Engineer: The target is heme oxygenase from Bacillales: MSTRILERLREETAAQHERIEQNPYAKAAFDQTLTIDQYRSYLAKFYGFIKPVEEQLMEDEALNHMGLDMGIRMKSKLLEDDLIHLGMTPDEITHLPPCSRLPELRTRAQILGYLYVLEGSTLGGQVITKQLMKFLPLGPESGSRYFYAYGQETKLRWTEFREVLLSNATEDSDVVINSAIETFRLLDAWIRE

The starting minibinder is: LKNLRRDLKKAKGKMKDPAHKRAAKRVLRLIKGYKGNDKDDLAIQLALFDLRWLLLISEDDSPDTQQAVKVVNAGFDEVAEEKKERNQ

Analyst: All structures and binding changes here are computed predictions, not laboratory measurements.

Engineer: The first round is R52K. Binder R52 hydrogen-bonds to the backbone of target L123 and rests against V127. What happens?

Analyst: It is predicted to be harmful, so the starting design remains the parent, the best design so far. Lysine still touches target V127 but loses the hydrogen bond, which may need arginine's longer reach.

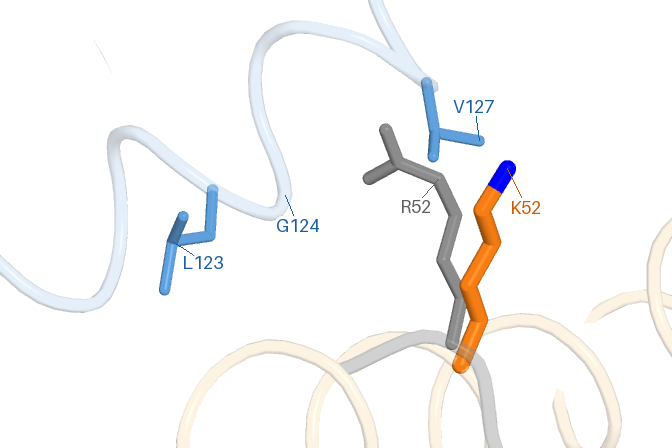
R52K beside target L123, G124 and V127, with the old side chain gray, the new one orange and target residues blue. Here and below, any dashes link polar atoms that lie close in one sampled model; some don't hold up in repeat predictions, and the text doesn't count them.

Engineer: What about L46F, in binder helix 3, where leucine lies against target K27 and F30?

Analyst: This replacement is predicted to be helpful and enters the parent. Phenylalanine keeps both contacts and adds target Q22, suggesting that the ring covers this patch more fully.

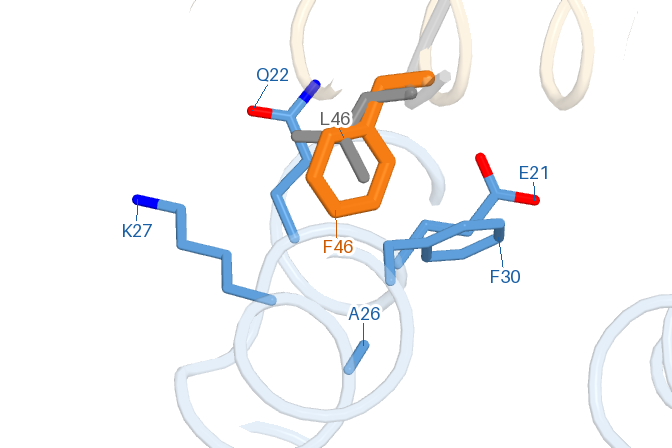
L46F with target Q22, K27 and F30.

Engineer: Next door, binder Q45 touches target F30. How does Q45F fare?

Analyst: It is predicted to be harmless but brings no gain, so it is not kept. The ring meets target F30 and V127, while binder F46, F49 and F76 lose contact with F30, perhaps an even trade.

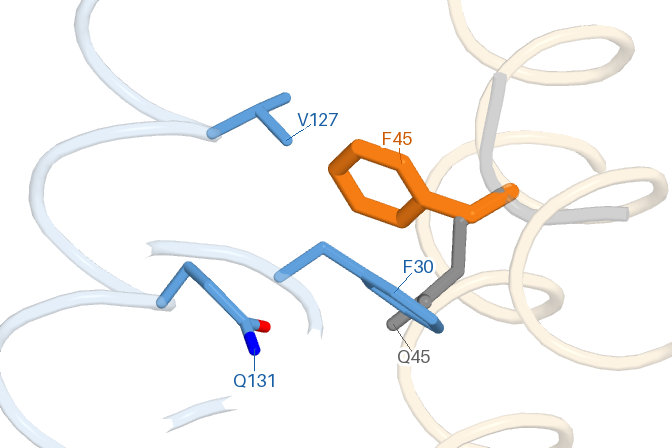
Q45F with target F30, V127 and Q131.

Engineer: And F46S+L56P+E59P? In the parent, F46 covers target Q22, K27 and F30, L56 touches target L123, and loop residue E59 meets target L6.

Analyst: The combination is predicted to be very harmful. The binder cannot be placed reliably, so its contacts are unknown. Losing the ring or putting proline into helix 3 could be responsible, but the replacements cannot be separated.

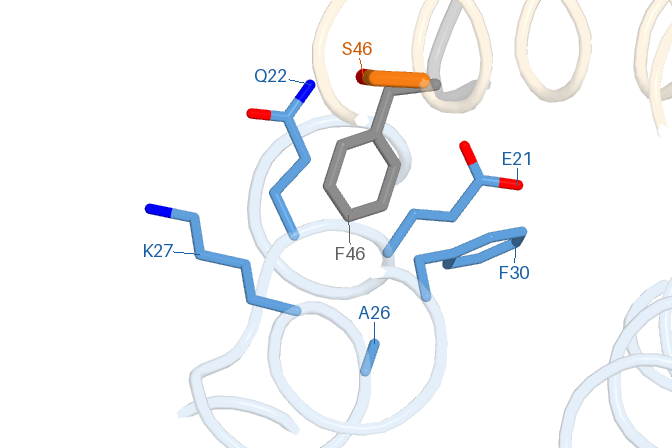
F46S overlaid on the parent's pose, with target Q22, K27 and F30.

Engineer: Binder L42, also in helix 3, leans on target K27 and F30. What does L42E do?

Analyst: The prediction is that it is harmful. Glutamate gives up that packing and sits near target D31, where the negative charges probably repel.

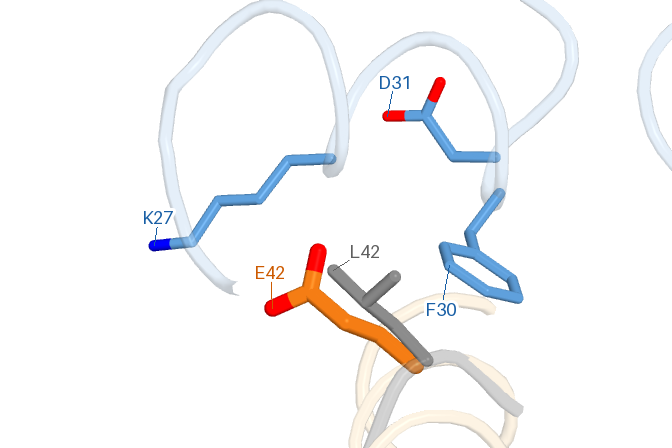
L42E with target K27, F30 and D31.

Engineer: Next is D17Y+W53L+K83L. Loop residue D17 pairs with target R10, W53 in helix 3 contacts target H17 and L123, and K83 in helix 4 grazes target D31 and Q32.

Analyst: Together they are predicted to be very harmful, and no trustworthy arrangement emerges. Removing both a salt bridge and a broad aromatic surface may be too costly, though no single cause is isolated.

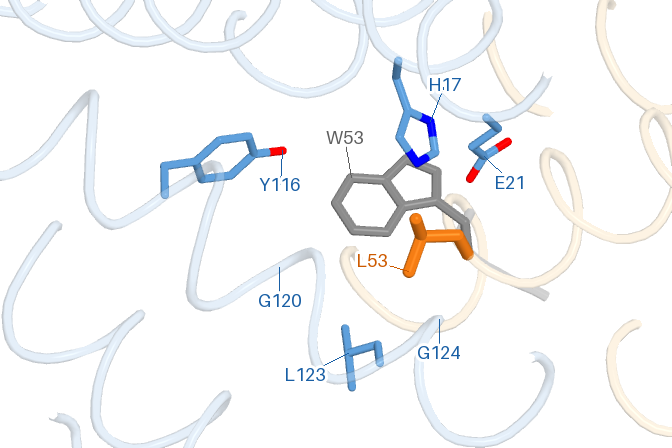
W53L with target H17, Y116, G120 and L123.

Engineer: What if F46Y adds a hydroxyl to the ring that touches target Q22, K27 and F30?

Analyst: That is predicted to be neutral, and the parent keeps phenylalanine. Tyrosine holds target Q22 and F30 but not K27, so either ring seems to serve.

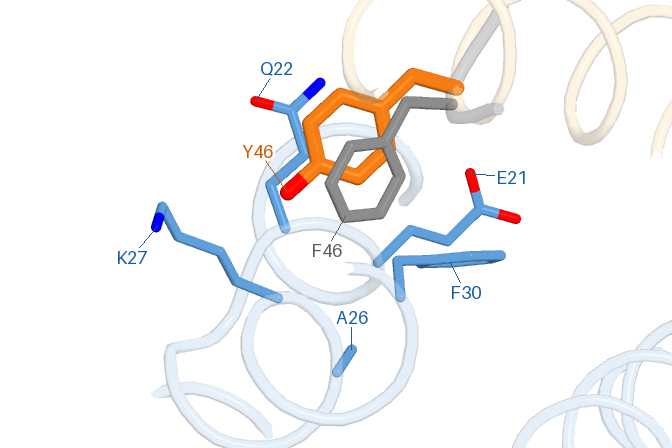
F46Y with target Q22, K27 and F30.

Engineer: How about F46I+W53F+L54F? Binder F46 sits on that same patch, W53 on target H17 and L123, and L54 on target R10.

Analyst: This set is predicted to be strongly harmful. Isoleucine reaches only target Q22, while both phenylalanines keep their predecessors' partners. Thinner packing at binder position 46 may contribute, as may a poorer fit of either ring.

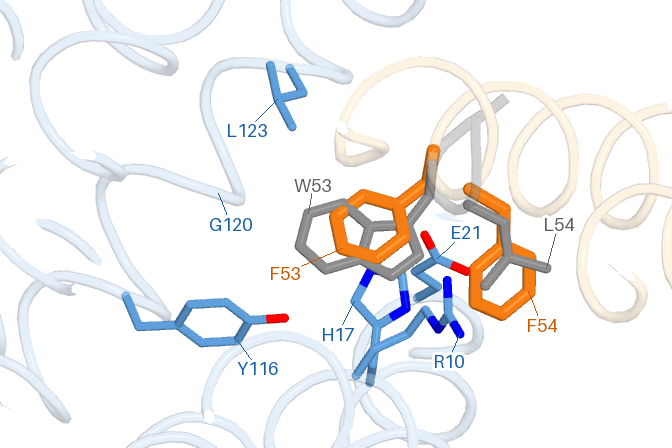
W53F+L54F with target R10, H17 and L123.

Engineer: Then comes E59M+A80V+K83R. Binder E59 touches target L6, A80 in helix 4 meets target K134, and K83 skims target D31 and Q32.

Analyst: It is predicted to be harmful. Methionine lies against target K155, W158, T159 and R162, valine keeps K134, and arginine hydrogen-bonds to the D31 backbone. These richer contacts do not explain the setback.

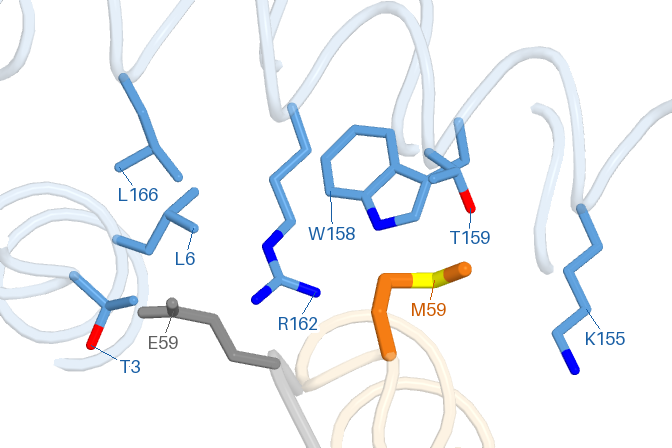
E59M with target K155, W158, T159 and R162.

Engineer: Binder R26, in helix 2, only brushes target E18. Does R26Y matter?

Analyst: It is predicted to be harmless, and the parent stands. Tyrosine finds no stable partner, which suggests a peripheral position.

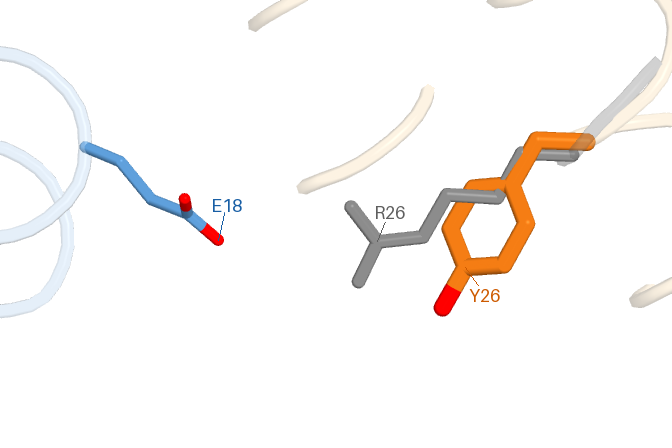
R26Y with target E18.

Engineer: What of Q45F+D50R+A80N? Binder Q45 touches target F30, D50 in helix 3 sits near the similarly charged target E21, and A80 meets target K134.

Analyst: The trio is predicted to be helpful and becomes the parent. Binder F45 contacts target F30 and Q131. R50 hydrogen-bonds to target H17 and forms a salt bridge with E18, while N80 hydrogen-bonds to target Q131 and keeps K134. Turning repulsion into attraction is a plausible reason, but the credit belongs to the set. Q45F alone makes no clear difference.

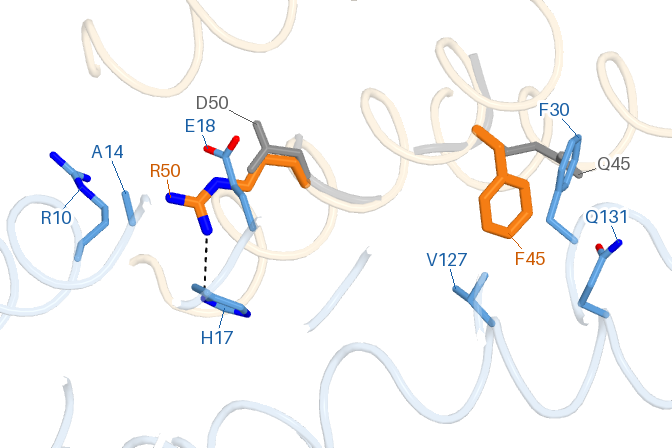
Q45F+D50R with target H17, E18, F30 and Q131.

Engineer: N80I now replaces the asparagine that meets target Q131 and K134. What follows?

Analyst: The swap is predicted to be neutral, so asparagine stays. Isoleucine moves onto target F30, and binder R50 gains contacts with target R10 and A14, possibly offsetting the lost hydrogen bond.

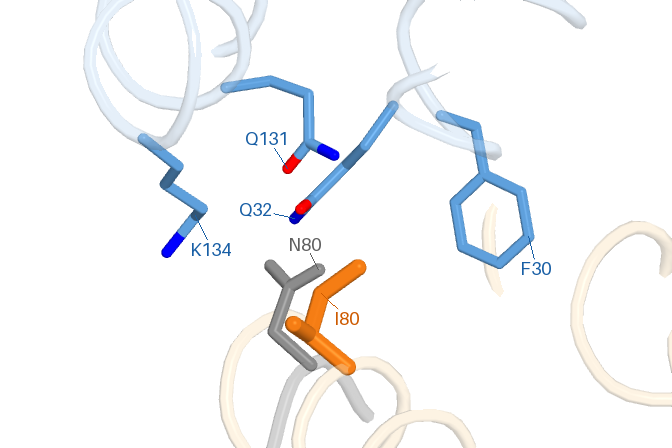
N80I with target F30, Q131 and K134.

Engineer: And R52I+L56Y+E59R? Binder R52 bonds to the target L123 backbone and touches V127, L56 rests on target L123, and E59 now lies against target R162.

Analyst: These are predicted to be very harmful together. Isoleucine loses the hydrogen bond and hardly reaches target V127, while tyrosine keeps L123. Binder R59 pairs with target E163 but approaches the positive R162. The missing backbone bond echoes R52K, making it a reasonable suspect.

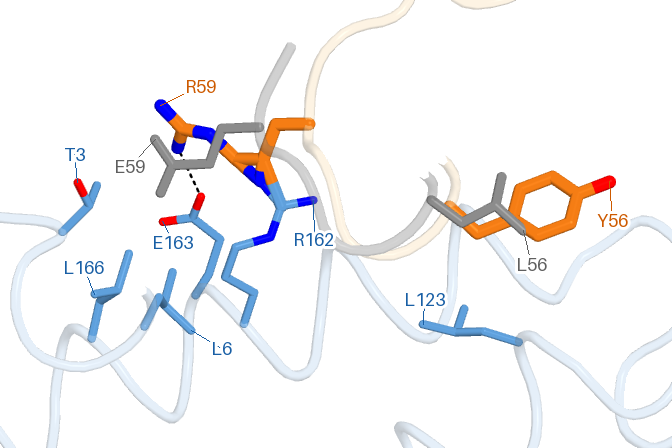
L56Y+E59R with target L123, R162 and E163.

Engineer: Consider W53H+L56W+N80W. Binder W53 touches target H17, Y116 and L123 and hydrogen-bonds to the G120 backbone. L56 meets target L123, and N80 meets target Q131 and K134.

Analyst: This round is predicted to be harmful. Histidine retains only target H17. Binder W56 spans target L123, T154 and K155, and W80 touches target Q32 and K134. The added bulk apparently fails to repay the lost packing and hydrogen bonds.

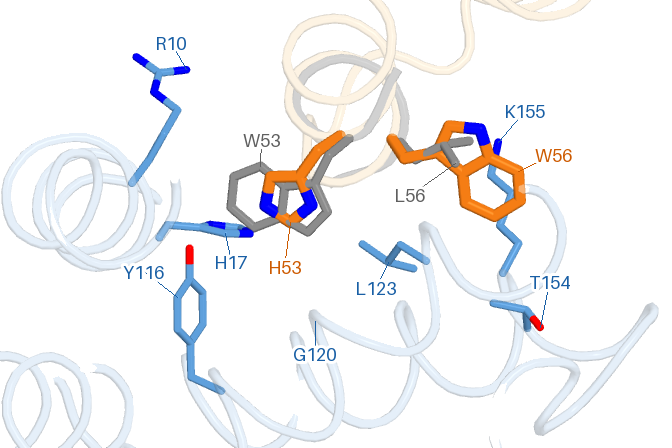
W53H+L56W with target H17, L123, T154 and K155.

Engineer: What about D17S+F49Y+I57V? Binder D17 pairs with target R10. In helix 3, F49 nestles among target E21, G124, V127 and I128, and I57 touches target R10, L123 and W158, its backbone bonding to W158 and R162.

Analyst: They are predicted to be harmless, without displacing the parent. Serine loses the salt bridge, and valine lets go of target R10 and R162. Tyrosine keeps the ring's contacts and adds a hydrogen bond to the target G124 backbone, which may compensate.

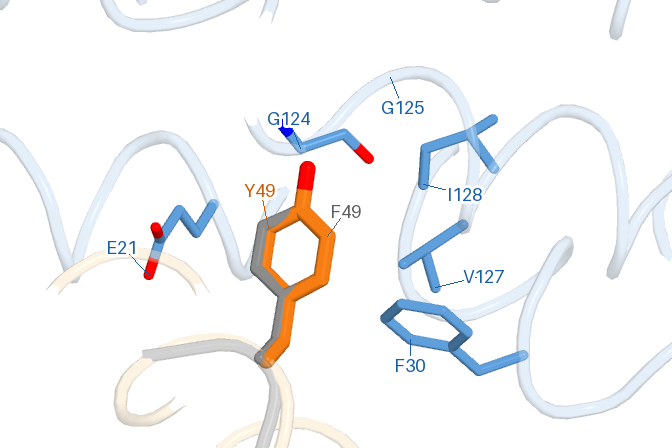
F49Y with target E21, G124, V127 and I128.

Engineer: Next is R22P+R50S+E59R. Binder R22 in helix 2 pairs with target E11, R50 engages target H17 and E18, and E59 touches target R162.

Analyst: The result is predicted to be neutral, leaving the parent unchanged. Proline has no lasting contact, serine just reaches target E21, and R59 pairs with target E163 while touching T3 and R162. So arginine at binder position 50 seems dispensable here, and simply lacking aspartate may be what counts.

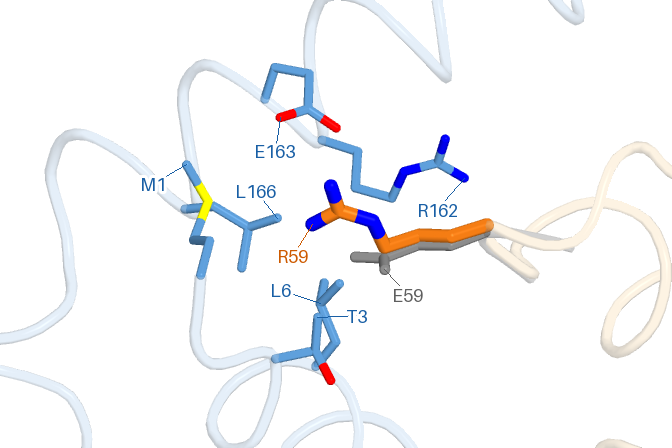
E59R with target T3, R162 and E163.

Engineer: How does F45Q+W53R+E59G do? Binder F45 contacts target F30 and Q131, W53 meets target H17, Y116, G120 and L123, and E59 touches target R162.

Analyst: It is predicted to be harmless, though it is not adopted. Glutamine keeps target F30, and glycine scarcely meets R162. Binder R53 lies along target H17, hydrogen-bonds to it and forms a salt bridge with E21, so polar contacts may substitute for tryptophan's packing.

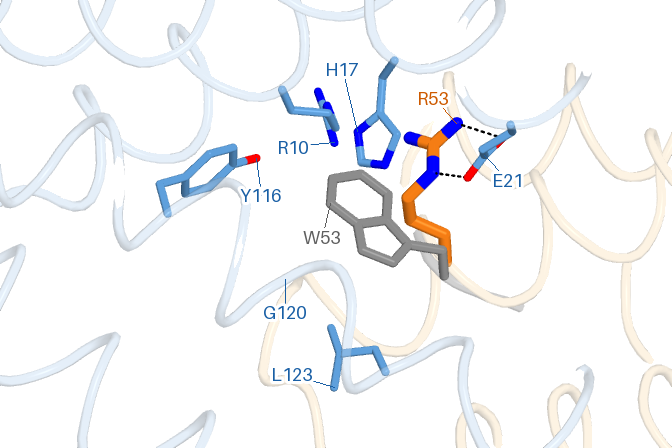
W53R with target H17, E21 and L123.

Engineer: Binder D41, in helix 3, has no consistent target contact. What does D41S change?

Analyst: It is predicted to be neutral and is not kept. Serine touches target F30, probably too lightly to matter.

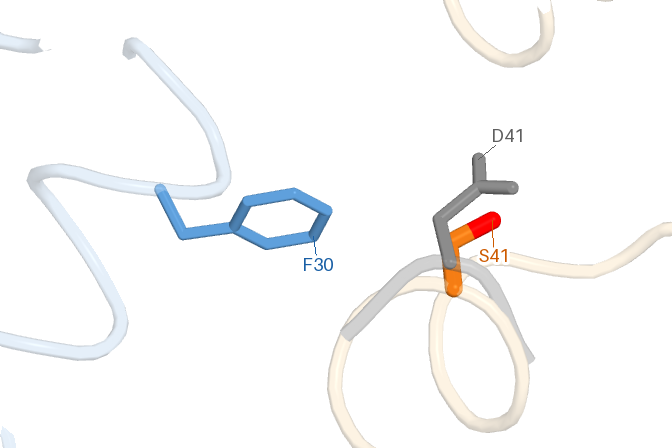
D41S with target F30.

Engineer: Which design comes out best overall?

Analyst: The one carrying Q45F+L46F+D50R+A80N, which is predicted to bind better than the start, with a confidently modelled interface: LKNLRRDLKKAKGKMKDPAHKRAAKRVLRLIKGYKGNDKDDLAIFFALFRLRWLLLISEDDSPDTQQAVKVVNAGFDEVNEEKKERNQ

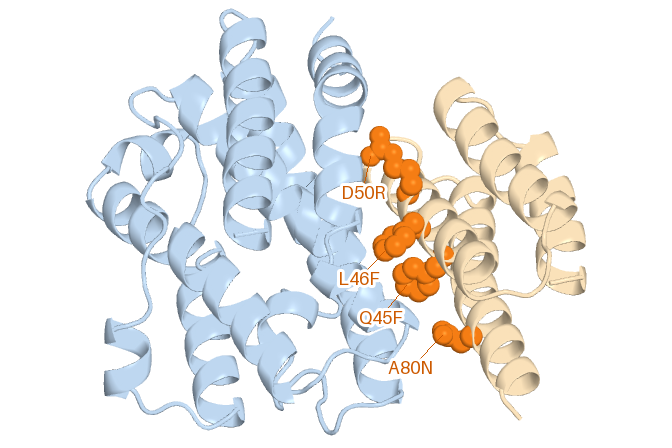
The final complex, with the target pale blue, the binder pale orange and the side chains that differ from the start as orange spheres.

Engineer: So what does this target want from a binder?

Analyst: The predictions favor an interface carried by binder helix 3. Around target Q22, K27 and F30, they favor hydrophobic leucine at binder position 42 and phenylalanine or tyrosine at 46. Either ring at 49 fits against target G124, V127 and I128, and arginine at 52 reaches the target L123 backbone. Near target H17, E18 and E21, they favor a nonacidic residue at 50 and tryptophan or possibly arginine at 53, although the evidence for 49, 50 and 53 comes from combined replacements. Binder positions 26, 41, 45 and 80 look more tolerant.

They disfavor a negative charge at binder position 42 and shortening R52. Less certainly, they disfavor smaller side chains at 46 and 53, and prolines in or just after helix 3. Extra contacts alone do not ensure better predicted binding.